# Fitting a Minibinder to a Bradyrhizobium UBC Core Domain Protein

The starting design is a helical, 92-residue minibinder that rests its first helix, the following loop and its third helix against the target, a UBC core domain-containing protein from Bradyrhizobium. All structures and binding effects here are computed predictions, not experimental findings.

Target sequence: MANANETPVPDPARGGEALERDLPLALKGRTLEEAGWCRIDALTLCVPLWSPSADFFLLRLQFHCYPEWPPSAQFVNPITKDYKLGDDDRWLPNIEAPHLRVHPNYNDQKRQLICNSTTLEFYDLRHSVEARHVWDPERHNFNHTLFTITEAMRLYYRGRQG

Starting design: GLSEEARNVFRKFLIEIAMPEEPGEPSEELEELIEELGELAEEGFDEYAEEMSDSQREFYIDMIEQVIEKFDLSEEDEEVLEEIIEILEDHL

The predicted pose of the binder on its target:
Amino acid sequence: MANANETPVPDPARGGEALERDLPLALKGRTLEEAGWCRIDALTLCVPLWSPSADFFLLRLQFHCYPEWPPSAQFVNPITKDYKLGDDDRWLPNIEAPHLRVHPNYNDQKRQLICNSTTLEFYDLRHSVEARHVWDPERHNFNHTLFTITEAMRLYYRGRQG
Amino acid sequence: GLSEEARNVFRKFLIEIAMPEEPGEPSEELEELIEELGELAEEGFDEYAEEMSDSQREFYIDMIEQVIEKFDLSEEDEEVLEEIIEILEDHL
Repeated sequence: MANANETPVPDPARGGEALERDLPLALKGRTLEEAGWCRIDALTLCVPLWSPSADFFLLRLQFHCYPEWPPSAQFVNPITKDYKLGDDDRWLPNIEAPHLRVHPNYNDQKRQLICNSTTLEFYDLRHSVEARHVWDPERHNFNHTLFTITEAMRLYYRGRQG
Repeated sequence: GLSEEARNVFRKFLIEIAMPEEPGEPSEELEELIEELGELAEEGFDEYAEEMSDSQREFYIDMIEQVIEKFDLSEEDEEVLEEIIEILEDHL
């Protein structure tokens, strides 16, 4: 159970090992090409997502603090694979789910937050966390993060931001 | 039909833009997809573009302009993407 005063700590070697362990399970017998997923480097995975209205988005996952903490999760411009506040706002979905919102600039910190306990930013930006919703590396992996985001998009998508 | 084929080619194009770590020299697959879009432009893609919302068409115009700017495309590939932009603009 995460302590409200703890901050995520990088462990890239552990993160890379955990991604190698978990990736085949998330792919469910597909290759990266068959799934359309892009492995940018040992710690970075980009996943294409489609809204119910067929709007295209790219989700970047980063595993530097994983699996002790969730993956970093951010929507990005697929051309740059990064997000620049103001310039790239149309690459963010508006999702109005009870337990997941996408904030382009949380509390004026110039940091994108996918506000759900399965993302690193939820903890890194000092978000208040109820005990029953805390990330547990023995129960959760990044496929839980993907499922939570894709289901929220499927059910609560309200168009592009910006 | 041709609009469904154009949609499928366009969706693969979007994914393939994301494949390189950095924009630059386009992959062989990306070039093939641009050529396929060119073959579908006047009929298939025109019908697909009509099916989009104005918001989607405006979004894809801006995105394709960034692709032309950031990727080192051949003159032929750039001309195809410019034709695709014109088709999208004609439906605004």

Residues belong to the binder unless labelled as the target's. In helix 1, L14, I15 and A18 cover a hydrophobic patch formed by target P48, W50, F56 and L58. In helix 3, F59 lies against target R90, W91 and R160, while Q66, V67 and K70 gather around target I79. Each mutant is made from, and compared with, the best design so far, called the incumbent.

## Mutant 1

Q: How would P20A and F59Y change the interaction with the target?

A: They are predicted to weaken it greatly. A20 keeps proline's backbone hydrogen bond to target K81. Y59 adds a hydrogen bond to the backbone of target F56 but loses contact with target R90. These modest shifts do not explain so large a drop.

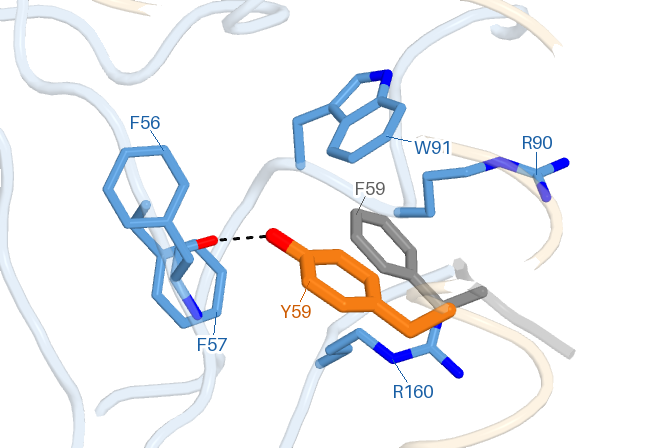
F59Y near target F56, F57, R90, W91 and R160, with the old side chain gray, the new one orange and target residues blue. In every panel, a dashed line is a polar contact in that particular model; the text counts only contacts that most of the models share.

## Mutant 2

Q: Is the F59Y, Y60V, D62Y mutant worse at binding than the incumbent?

A: Yes, far worse in the prediction, with no reliable placement on the target. Replacing D62 removes the charge that paired with target R90, and Y60V shrinks a residue at the edge of the interface. Either might contribute.

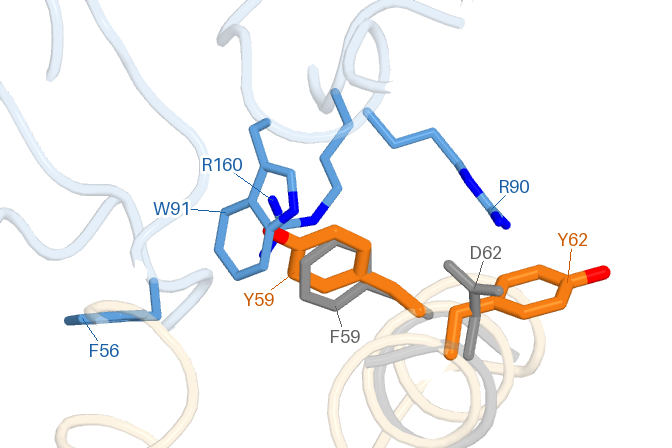
F59Y and D62Y, laid onto the incumbent's pose, near target F56, R90, W91 and R160.

## Mutant 3

Q: Could you say whether A18G with F59Y is favourable for binding?

A: No, it is computed to be very unfavourable. G18 keeps the backbone hydrogen bond to target K81 but lacks the methyl group that touched target L58, and glycine may also loosen the helix. Hydrogen bonds from Y59 to target F56 and R160 apparently do not compensate.

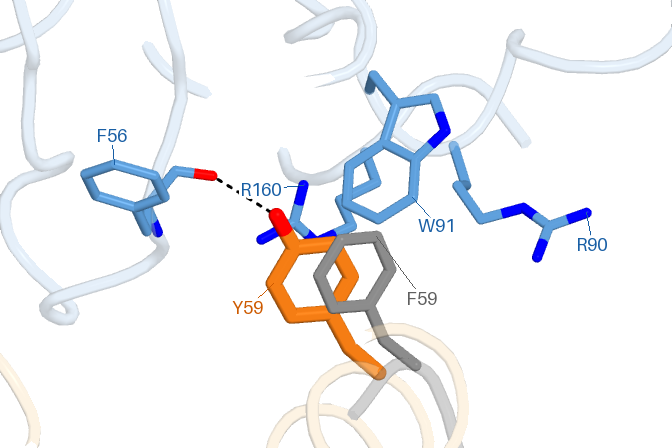
F59Y beside target F56, R90, W91 and R160.

## Mutant 4

Q: Are N8T, E21K and F59Y bad news for binding?

A: Yes, the prediction is very bad news. Position 8 makes no lasting contact either way, and K21 touches target I40 as glutamate did. Y59 trades target R90 for target F56, and I15 leaves target P48. No single cause stands out.

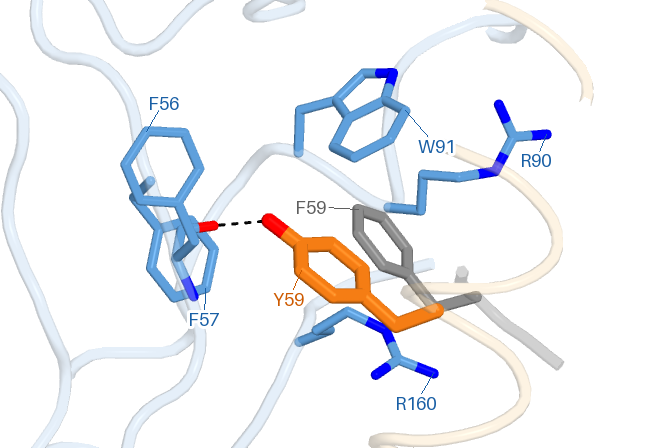
F59Y among target F56, F57, R90, W91 and R160.

## Mutant 5

Q: How would you rate A18P with E21F as a modification to binding?

A: Very harmful, the prediction suggests, and no convincing complex emerges. A18 touched target L58 and hydrogen bonded through its backbone to target K81; proline may distort that stretch of helix. The effect of phenylalanine, where E21 met target I40, cannot be separated.

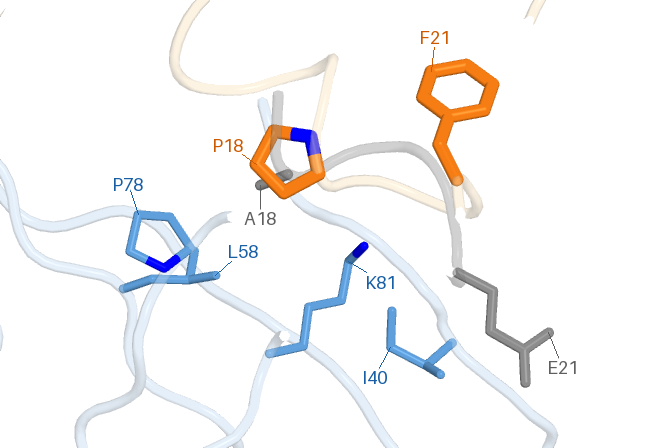
A18P and E21F with target I40, L58, P78 and K81.

## Mutant 6

Q: Should the P23G, F59T mutant be considered a downgrade from the incumbent?

A: Yes, a large predicted downgrade. G23 gives up proline's contact with target I79, V67 loses the same partner, and P20 loses its hydrogen bond to target K81. T59 keeps phenylalanine's neighbours but offers less surface. A floppier loop and thinner packing are both plausible causes.

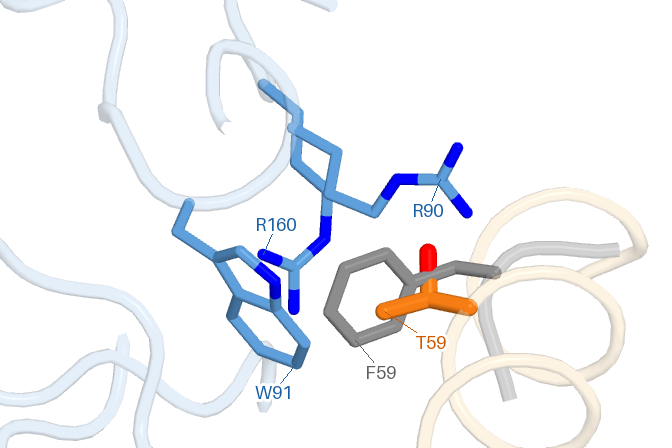
F59T beside target R90, W91 and R160.

## Mutant 7

Q: How would L14K and F59Y change the interaction?

A: They are expected to weaken it sharply, leaving the binder's position uncertain. L14 lay against target W50 and F56. Burying a charged lysine there is probably costly, though this pair does not isolate it.

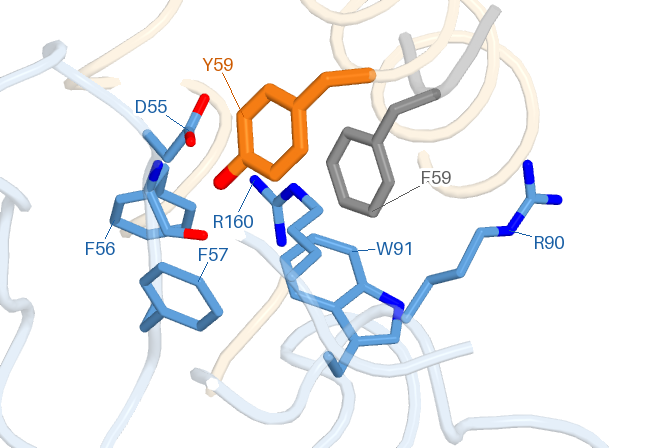
F59Y, laid onto the incumbent's pose, near target D55, F56, F57, R90, W91 and R160.

## Mutant 8

Q: Is the L14Q, A18V mutant worse at binding than the incumbent?

A: Yes, it is modelled as much worse, with no dependable bound arrangement. Glutamine puts a polar amide where leucine met the target's aromatic rings, and branched valine may crowd the space alanine occupied beside target L58.

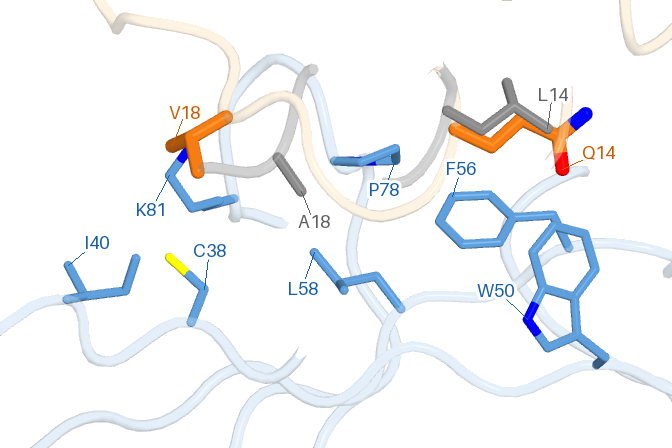
A18V and L14Q, laid onto the incumbent's pose, near target C38, I40, W50, F56, L58, P78 and K81.

## Mutant 9

Q: Is I15L with D62F a favourable change for binding?

A: It is predicted to be neutral, so the starting design remains the incumbent. L15 keeps target P48 and W50 and also reaches target F56. F62 swaps a salt bridge with target R90 for packing against it, while I17 leaves target I79. Gains and losses may cancel.

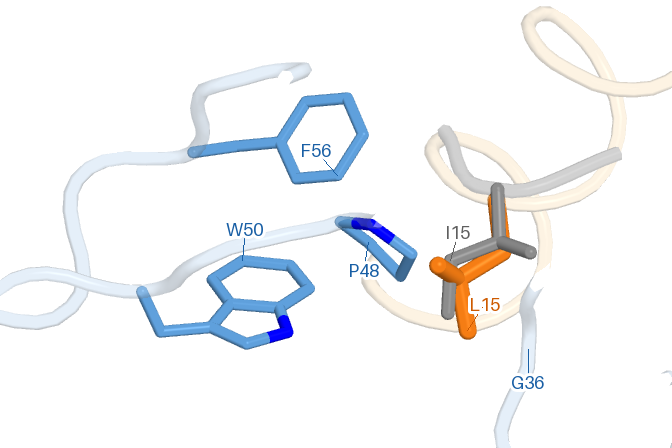
I15L beside target G36, P48, W50 and F56.

## Mutant 10

Q: Would F59E and V67L be bad news for binding?

A: Yes, they bring a large predicted loss. E59 forms a salt bridge with target R90 but gives up the ring's contact with target W91. Both L67 and K70 lose hold of target I79. The new charge pair seems a poor substitute for that packing.

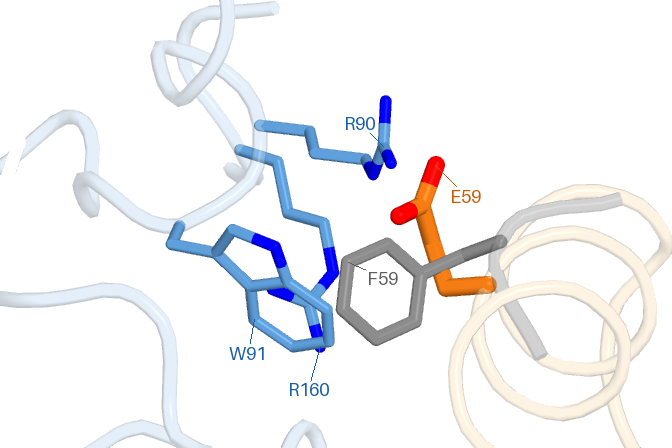
F59E with target R90, W91 and R160.

## Mutant 11

Q: How do M19I, Q56W and F71I rate as a modification?

A: Most likely very harmful to binding, as no trustworthy complex is predicted. Q56 hydrogen bonded to target D55 and the backbone of target S53, an arrangement bulky tryptophan is unlikely to reproduce. M19 touched target C38 and F71 grazed target I79, so their replacements may also matter.

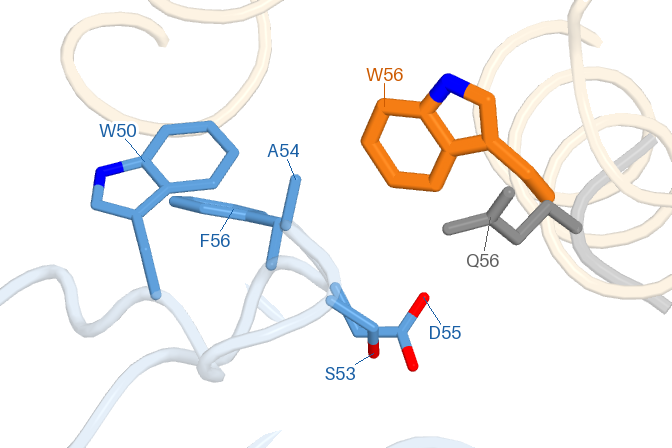
Q56W, laid onto the incumbent's pose, near target W50, S53, A54, D55 and F56.

## Mutant 12

Q: Does the L14I, Q56L mutant count as a downgrade?

A: Yes, a steep computed downgrade, without a settled binding position. Leucine's side chain cannot make glutamine's hydrogen bonds to target S53 and D55. I14 remains hydrophobic, but its different branching may fit target W50 and F56 less well.

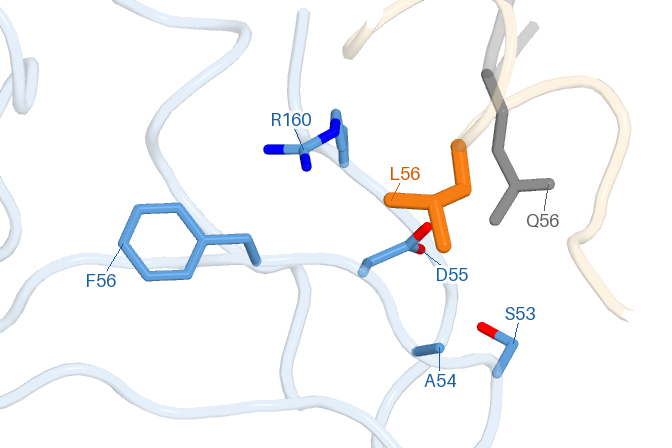
Q56L among target S53, A54, D55, F56 and R160.

## Mutant 13

Q: How would P20A, S55E and Q66E change the interaction?

A: They are predicted to strengthen it, and all three pass into the new incumbent. E66 keeps glutamine's hydrogen bond to target N77 and contact with target I79, and adds a salt bridge to target R90. A20 retains its backbone hydrogen bond to target K81, and I17 gains one. Position 55 still has no stable partner. The salt bridge is a plausible explanation, but no substitution is tested alone.

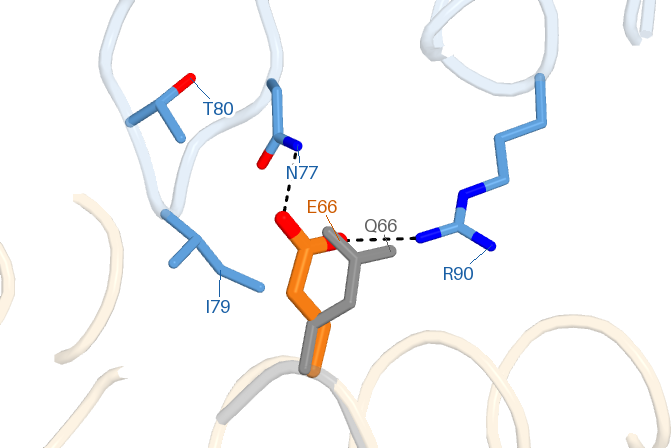
Q66E beside target N77, I79, T80 and R90.

## Mutant 14

Q: Is the L14V, I15V mutant worse at binding than the new incumbent?

A: Yes, it is predicted to be worse. V14 keeps target F56 and picks up target W50, but V15 only brushes target P48, where isoleucine sat snugly. I17 loses target I79 and K81, and D62 loses its salt bridge to target R90. Shorter side chains may seat helix 1 less well.

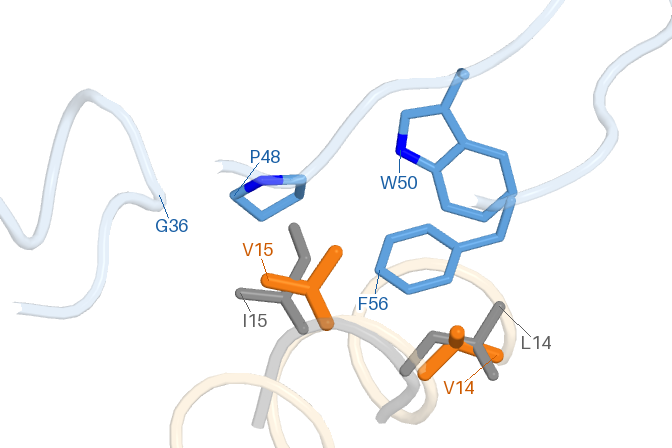
I15V and L14V with target G36, P48, W50 and F56.

## Mutant 15

Q: Could you say whether E21K with F59Y is favourable for binding?

A: Yes, it is computed to be favourable, and both substitutions join the incumbent. K21 rests on target I40, which glutamate only skimmed. Y59 leaves target R90, keeps target W91 and R160, and hydrogen bonds to the backbone of target F56, a residue that I15 and A18 now also touch. The same pair fares badly in mutant 4, so either N8T or the different background probably matters.

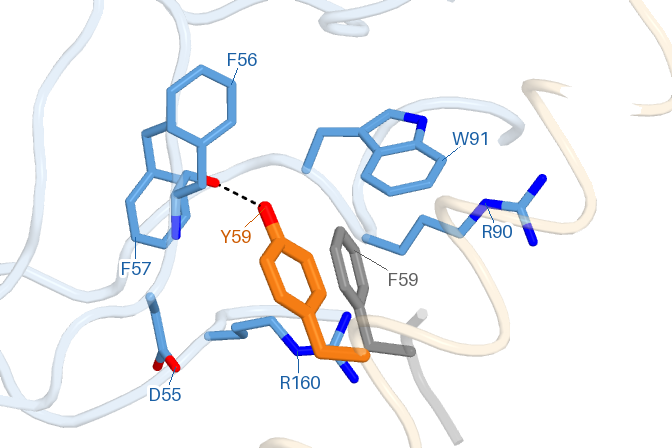
F59Y among target D55, F56, F57, R90, W91 and R160.

## Mutant 16

Q: Are E66Q and D90E bad news for binding?

A: Yes, very bad news in the prediction. Q66 keeps target N77 and I79 but loses target W91, while Y60 stops packing against target F56 and F71 leaves target I79. Binder position 90 has no regular contact either way. Suspicion therefore falls on E66Q, even though it removes a negative charge close to target D88.

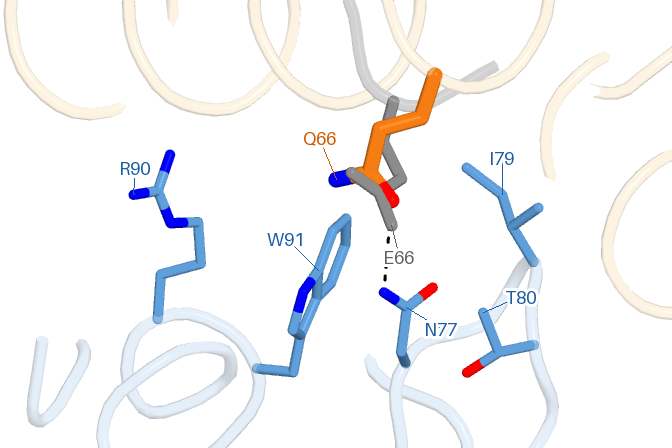
E66Q near target N77, I79, T80, R90 and W91.

## Mutant 17

Q: How would you rate M19K with E55S?

A: Most likely neutral for predicted binding, so neither is kept. K19 exchanges methionine's packing against target E33 and G36 for a salt bridge with target E33. S55 hydrogen bonds to target R160, which glutamate hardly reached. These polar contacts bring no clear net gain.

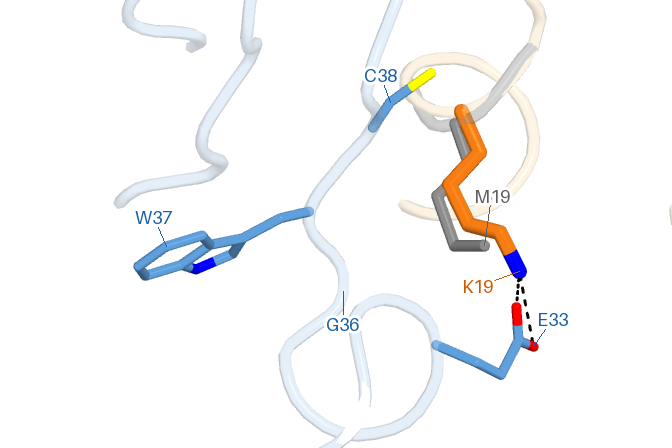
M19K beside target E33, G36, W37 and C38.

## Mutant 18

Q: Should the A18G, E66Q mutant be considered a downgrade?

A: Yes, it is modelled as a large one. G18 keeps its backbone hydrogen bond to target K81 but loses target F56 and L58, and I15 and Y60 also part from target F56. Q66 again loses target W91. Reduced packing on both helices could explain the drop.

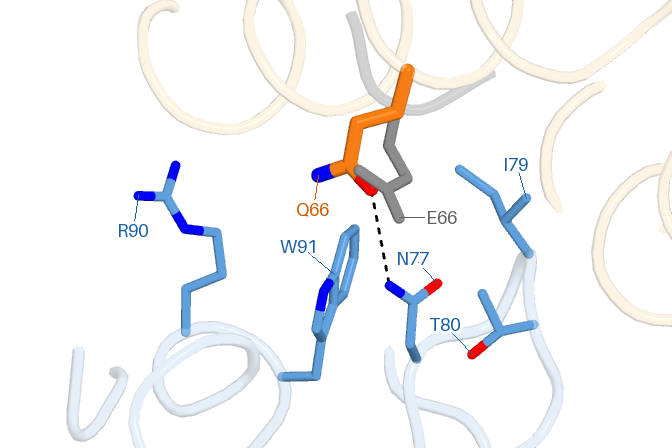
E66Q with target N77, I79, T80, R90 and W91.

## What this target wants from a binder

The best design overall is mutant 15, which carries P20A, E21K, S55E, F59Y and Q66E. Its interface is confidently modelled, and it is predicted to bind better than the starting design.

Final design: GLSEEARNVFRKFLIEIAMAKEPGEPSEELEELIEELGELAEEGFDEYAEEMSDEQREYYIDMIEEVIEKFDLSEEDEEVLEEIIEILEDHL

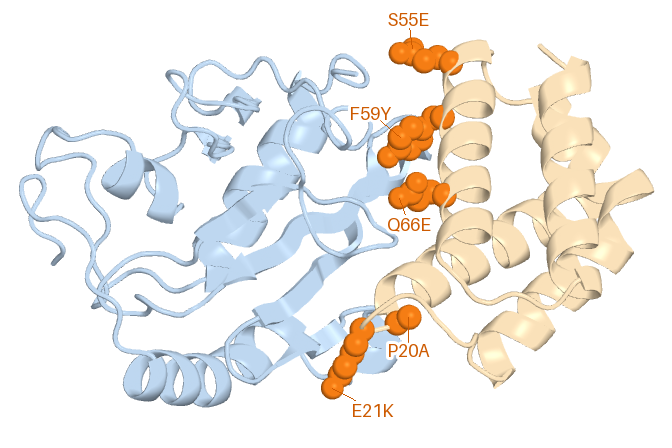
The final complex, with the target pale blue, the binder pale orange and side chains that differ from the start as orange spheres.

On helix 1, the predictions favour nonpolar side chains against target P48, W50, F56 and L58: leucine at 14, isoleucine or leucine at 15, and alanine at 18. The backbone at 17, 18 and 20 holds target K81, while I17, P23, V67, K70 and F71 surround target I79.

On helix 3, they favour glutamine at 56 for hydrogen bonds to target S53 and D55, an aromatic ring at 59 against target W91 and R160, and glutamate at 66 beside target N77, I79 and W91. Tyrosine at 59 appears to depend on context, featuring in an improvement only alongside A20, K21, E55 and E66. Positions 19 and 55 tolerate at least a joint change to lysine and serine.

The predictions discourage polar or beta-branched residues at 14, glycine, proline or valine at 18, hydrophobic residues at 56, threonine or glutamate at 59, and giving up packing merely to add a polar contact. Because every mutant combines substitutions, each of these preferences is an inference.